# Nanobody mutations at an interface with HPr

The target was the phosphocarrier protein HPr from Desulfobulbus sp.

Target sequence: MKWQERKITVRNHCGVHGRVAARLAELAREADASLQIDSAAGPVDCTSILEVLSMALVCGTEVTVRARGSGAQGLLDAVQELLTREDDP

Starting nanobody (VHH) sequence: QVQLVESGGGSVQAGGSLRLSCAASGYTFSDLMIAWFRQAPGKGDERVAVILPAYSEANYADSVKGRFTISQDNAKNTVYLQMNSLKPEDTALYYCASGDWDSPPLKYINWGQGTQVTVSS

Co-folded model of the target and the binder:
């Protein structure tokens, strides 16, 4: 299967901090798809809370999010909702 | 408040091992991120390992991967750093720090005083 990608701007006022990172990791672990976010050091596998936190994504950051697998579209929809929500989940 | 006390430092020959301890009091597992940092003479601080105790998730600096292991003993409120295959380059003041992993911005708030590790050739 091909990687599907989406450019998403982080809108949470606190950025991708612990609670958001934990929810992102949960989505990645539960989906029938792989999930990656581009970082300067390479793609980050979103199943690790610590790896997600290491990206230090602040409000206003545009990221490329990639998913592959039968659940990729649904996963990208959920990730977009999570990252563009202005308040914590 | 979280208070952190390190122990286990000392002198060892290259290739040897040491286990550092970071004893925490006032500890709430769901709120903590605990890390080991080191500072070698004339160099900046380096985070060598970090653990999320609530998730049992750990990560390491590339310079120590495969040689160092961070772990926790919840009954003793203690985080350990097992350091194997030590090199002279590992000589540094080692200290632990804690922060709330869910607090924006992510930062370390409580710092130990450190324990010296010296590795001779």

All structures and binding effects described here were predicted by computation, not measured in a laboratory.

## CDR2 beside the target's Leu50

N59F replaced the binder's Asn59 (numbered sequentially along the chain), which lay against the target's Leu50 and hydrogen-bonded to its Glu51. The variant ranked lower than the starting design, which remained the reference, the best design so far. It could not be placed reliably on the target. A phenyl ring may have been too bulky and nonpolar for a site next to a carboxylate.

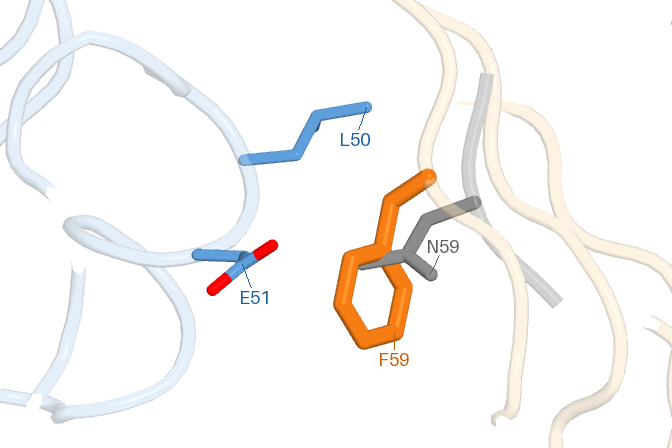
Close-up of N59F with the target's Leu50 and Glu51, showing the old side chain in gray, the new one in orange and target residues in blue. Here and below, any dashes link polar atoms that lie close in one sampled model; only those that persist from model to model count as bonds in the text.

V50T changed the binder's Val50, which rested on the target's Leu50. The ranking was about level, so the reference stayed. Threonine kept the contact, and the binder's Tyr55 gained one with the target's Ala22. The similar branched shapes of valine and threonine probably explained the tolerance.

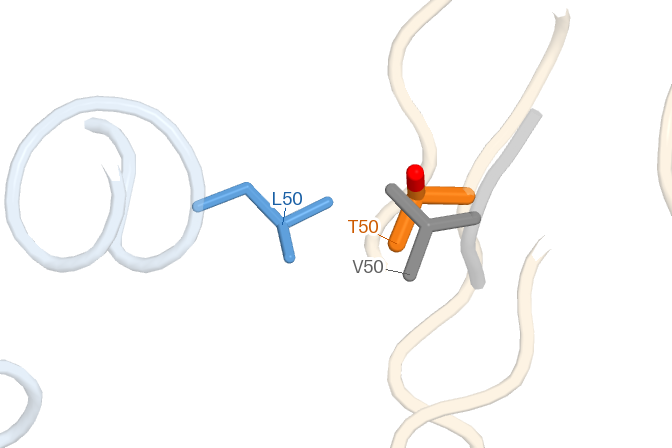
Close-up of V50T with the target's Leu50.

## CDR3 at the target's Gly18 and Ala22

W101L replaced the binder's Trp101, whose ring covered the target's Gly18 and Ala22. This variant ranked alongside the reference and was not adopted. Leu101 touched the target's Gly18 and Arg19, and its backbone hydrogen-bonded to both and to His17. The binder's Tyr55 reached the target's Ala22, and its Pro105 reached His17. However, the binder's Asn59 lost its contacts, while its Asp102 lost a backbone hydrogen bond to His17 and approached the target's like-charged Asp88. Gains and losses apparently cancelled.

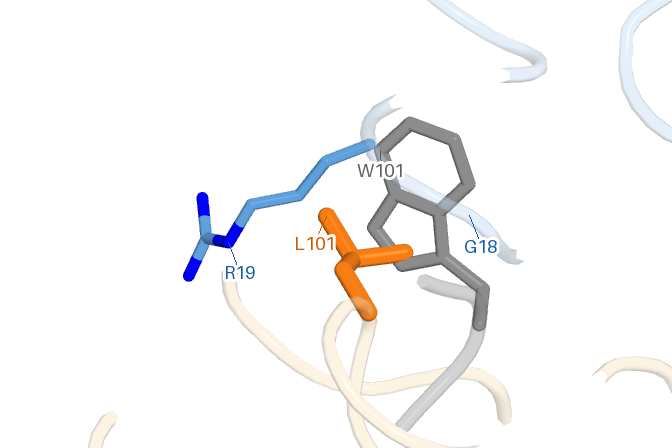
Close-up of W101L with the target's Gly18 and Arg19, the old binder laid onto the new pose.

## The CDR2 edge at position 58

A58L enlarged the binder's Ala58, which only grazed the target's Leu50. It ranked lower and was dropped. No dependable binding arrangement emerged. So faint an original contact explained little, though leucine may have crowded the neighboring binder residues.

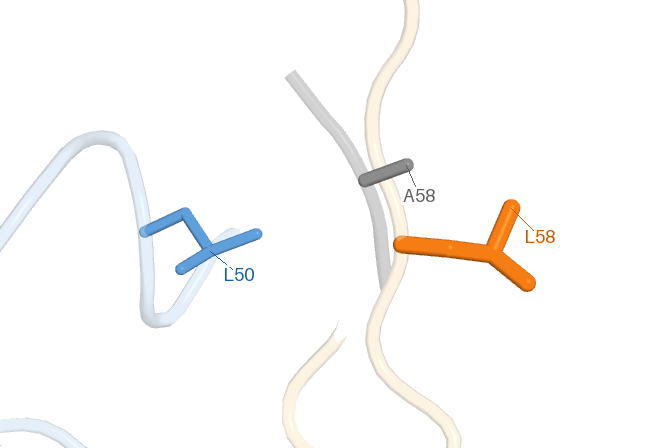
Close-up of A58L with the target's Leu50.

## The acidic residues of CDR3 and CDR2

D102E lengthened the binder's Asp102. That aspartate hydrogen-bonded to the target's His17 through both backbone and side chain, lay against Gly18 and Arg19, and engaged Arg19 with a salt bridge and a hydrogen bond to its backbone. The variant fell below the reference, and its position on the target was uncertain. Since the charge was unchanged, the extra methylene probably carried the carboxylate past its partners.

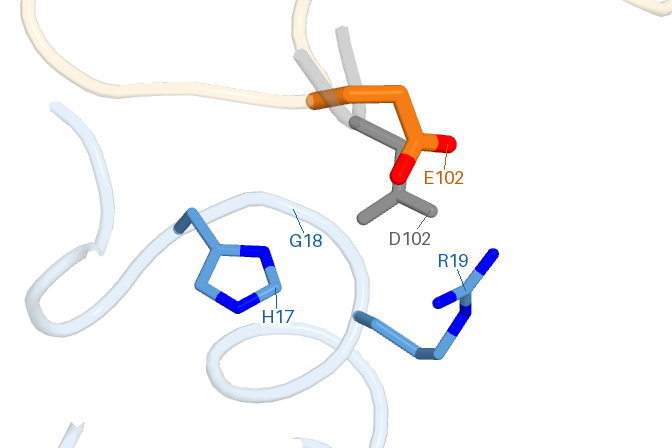
Close-up of D102E with the target's His17, Gly18 and Arg19.

E57Q turned the binder's Glu57 into an amide. The glutamate nestled against the target's Ser48, Ile49 and Leu50, hydrogen-bonding to Ser48 and to the backbone of the other two. The mutation ranked lower and was set aside, with no trustworthy model of the complex. Backbone NH groups at the start of a helix suit a negatively charged acceptor, and neutral glutamine was probably a poor substitute despite its similar size.

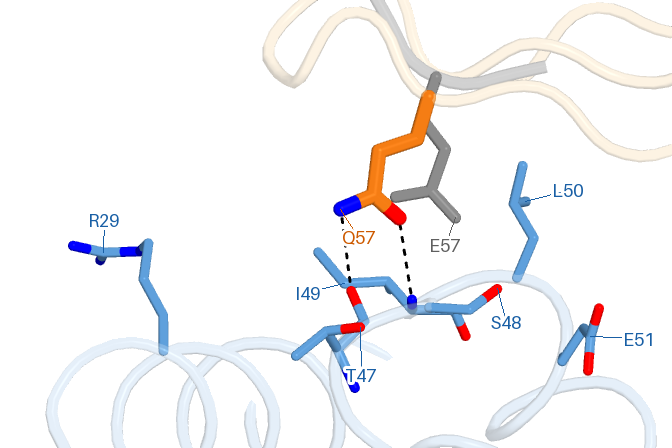
Close-up of E57Q with the target's Arg29 and Thr47 through Glu51.

## Aromatic side chains in CDR3 and CDR2

W101F put a smaller ring in place of the binder's Trp101, over the target's Gly18 and Ala22. The rank hardly moved, and tryptophan was retained. Phe101 touched the target's Gly18 and Ile49, while the binder's Tyr55 took up Ala22. Position 101 thus seemed to accept several sizeable hydrophobic side chains. As with leucine here, the binder's Asn59 lost its contacts without a drop in rank, suggesting that N59F had suffered from more than a missing hydrogen bond.

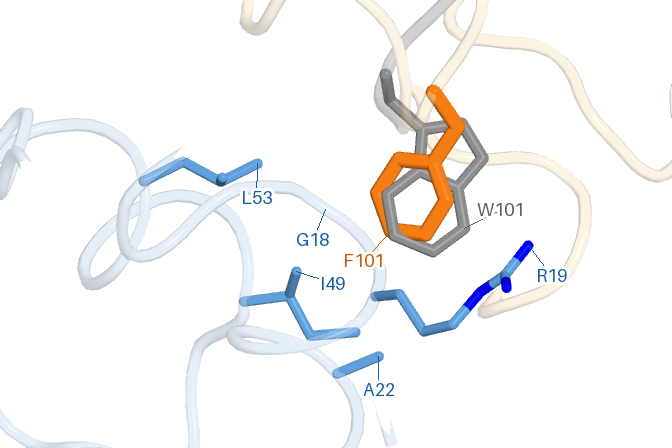
Close-up of W101F with the target's Gly18, Arg19, Ala22, Ile49 and Leu53.

E57Y substituted tyrosine for the binder's Glu57, the hydrogen-bond partner of the target's Ser48 and the Ile49 and Leu50 backbone. The variant ranked far lower and was discarded. Its docking could not be resolved with confidence. Like glutamine, tyrosine lacked the negative charge, and its rigid bulk may account for the larger penalty.

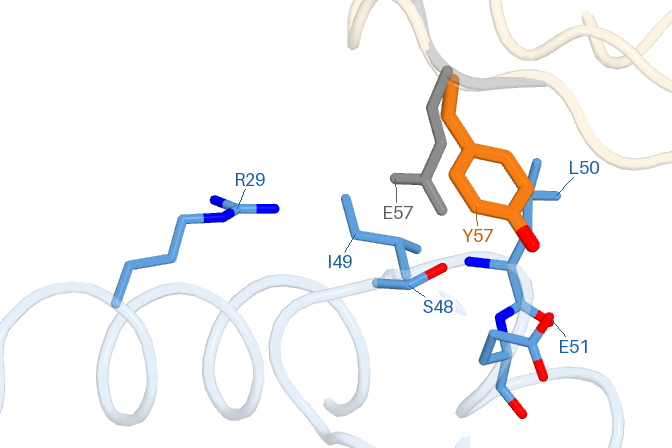
Close-up of E57Y with the target's Arg29 and Ser48 through Glu51, the variant laid onto the earlier design's pose.

## CDR1 and the flank of CDR3

M33I altered the binder's Met33 in CDR1, which had no consistent contact with the target. This variant ranked far higher and became the reference. Ile33 just brushed the target's Leu50. Elsewhere, the binder's Trp101 gained contact with the target's Arg19, and its Leu106 let go of the target's Leu53. These small shifts did not explain so large a gain. Possibly the stiffer, branched isoleucine supported the neighboring loops better than flexible methionine.

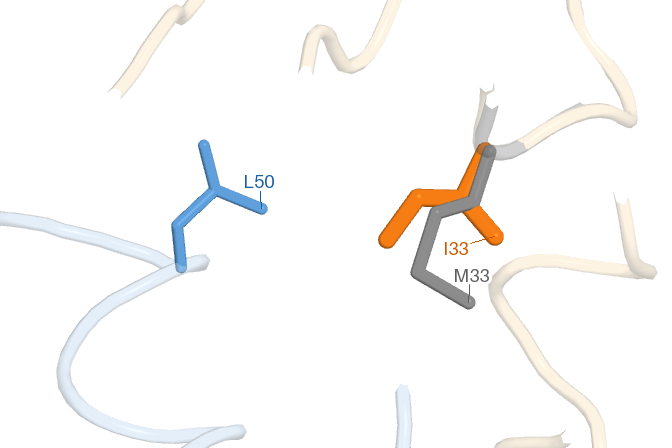
Close-up of M33I with the target's Leu50.

K107S, made on the M33I reference, shortened the binder's Lys107, which did not steadily touch the target. The two designs ranked about equally, and lysine stayed. Serine made no lasting contact either, so length and charge here appeared to matter little.

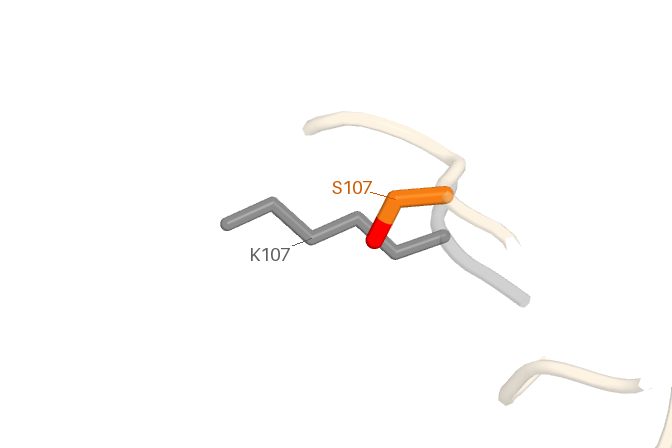
Close-up of K107S, with no target residue near enough to be drawn.

## The hydrophobic contacts of CDR2 and CDR3

L52G removed the side chain of the binder's Leu52, which pressed against the target's Ile49 and Leu50. The variant ranked far below the reference and was not kept. No convincing complex was predicted. Glycine probably left the target's hydrophobic pair uncovered, and may also have loosened CDR2.

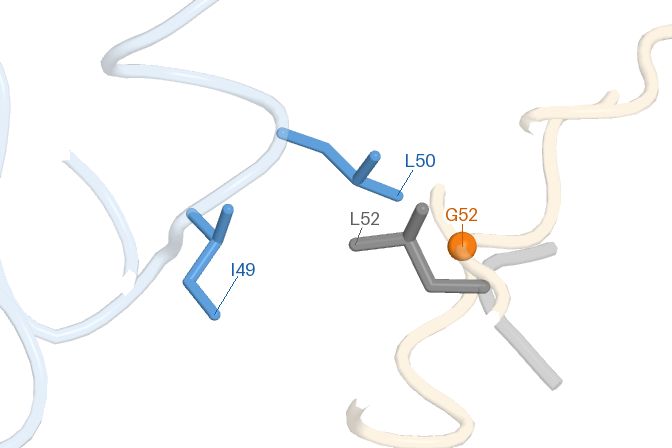
Close-up of L52G with the target's Ile49 and Leu50.

P104E replaced the binder's Pro104, which sat against the target's Cys14 and His17. It ranked lower, leaving the reference unchanged. Glu104 still touched Cys14 but no longer His17. Proline's compact ring likely fitted this target loop better, while also restraining the CDR3 backbone.

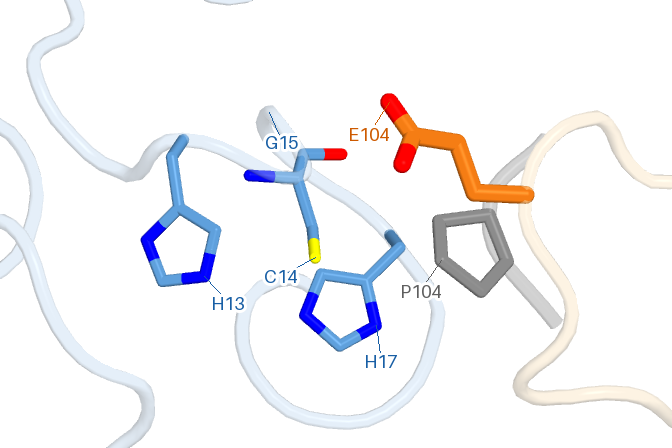
Close-up of P104E with the target's His13, Cys14, Gly15 and His17.

## CDR2 positions 54 and 52

A54R placed arginine at the binder's Ala54, a residue without a regular partner on the target. The variant ranked higher, making M33I/A54R the reference. Arg54 had no persistent target contact either, so the contacts did not account for the gain. An effect on loop shape or longer-range electrostatics was possible but unproven.

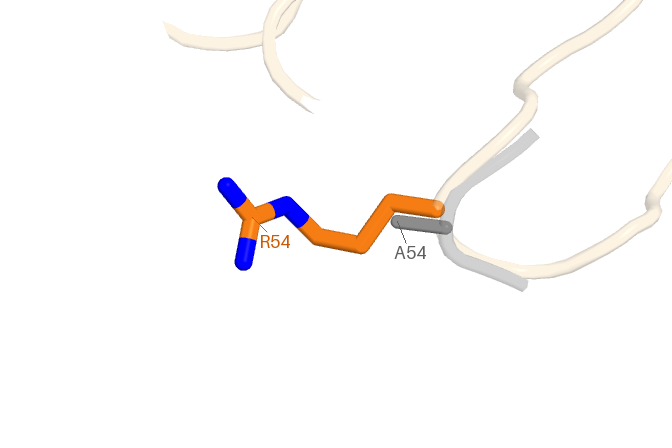
Close-up of A54R, with no target residue near enough to be drawn.

L52P put proline in place of the binder's Leu52, against the target's Ile49 and Leu50. It ranked far lower than the reference and was abandoned. The model did not settle on a binding mode. Although nonpolar, proline lacked leucine's reach and may have distorted the backbone.

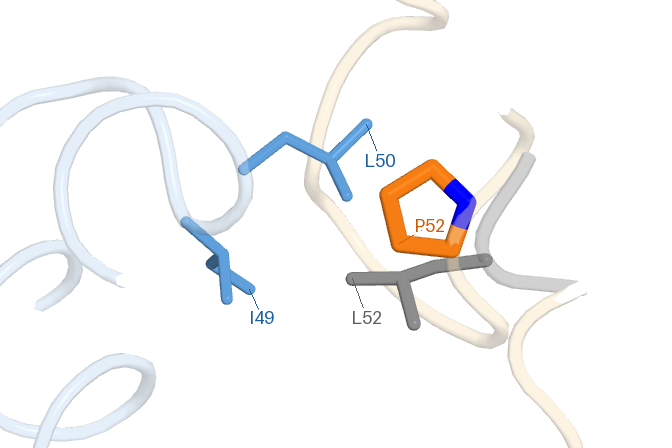
Close-up of L52P with the target's Ile49 and Leu50, the variant laid onto the earlier design's pose.

L52R introduced a long, charged side chain where the binder's Leu52 met the target's Ile49 and Leu50. This variant also ranked far lower, and leucine remained. Its placement was again unreliable. Together, glycine, proline and arginine suggested that the site needed both sufficient reach and a nonpolar surface.

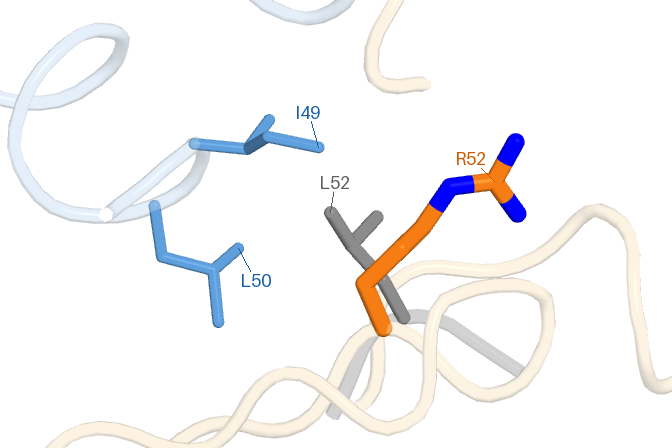
Close-up of L52R with the target's Ile49 and Leu50.

## CDR3 beside the target's His17

S103K changed the binder's Ser103, which lightly touched the target's His17. The variant ranked lower and was not carried forward. Lys103 found no stable partner, and the binder's Asn59 lost contact with the target's Leu50. A long, positive side chain may have been unwelcome near the target's His17 and Arg19, though the contacts did not establish this.

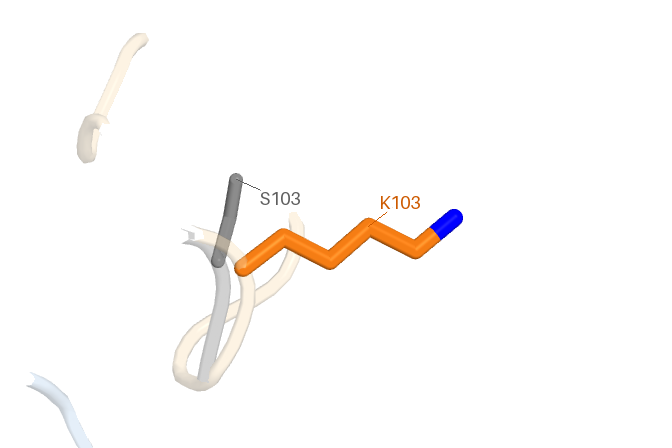
Close-up of S103K, with no target residue near enough to be drawn.

## The complex as a whole

The best design overall was M33I/A54R, which ranked far higher than the start. Its interface was predicted with moderate confidence. Unlike the start, it showed the binder's Glu57 in a salt bridge with the target's Arg29, and the binder's Tyr55 against Ala22 as well as Ile49.

Final sequence: QVQLVESGGGSVQAGGSLRLSCAASGYTFSDLIIAWFRQAPGKGDERVAVILPRYSEANYADSVKGRFTISQDNAKNTVYLQMNSLKPEDTALYYCASGDWDSPPLKYINWGQGTQVTVSS

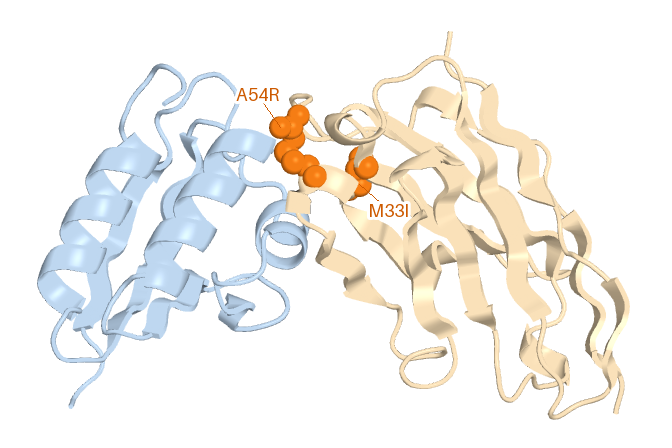
The whole final complex, with the target in pale blue, the binder in pale orange and the side chains that differ from the start as orange spheres.

## What the target wanted from a binder

The predictions favored two acidic anchors on the binder: Glu57 at the target's Ser48 and the Ile49 and Leu50 backbone, and Asp102 at the target's His17, Gly18 and Arg19. They also favored nonpolar cover, with the binder's Leu52 over the target's Ile49 and Leu50, and its Pro104 against Cys14 and His17. Binder position 101 accepted tryptophan, phenylalanine or leucine, and position 50 accepted valine or threonine. Both gains came from binder residues with little or no direct contact, Ile33 and Arg54.

The predictions argued against neutralizing the binder's Glu57, lengthening its Asp102, or making position 52 small or charged. They likewise disfavored the bulkier replacements tried at binder positions 58 and 59, lysine at 103 and glutamate at 104.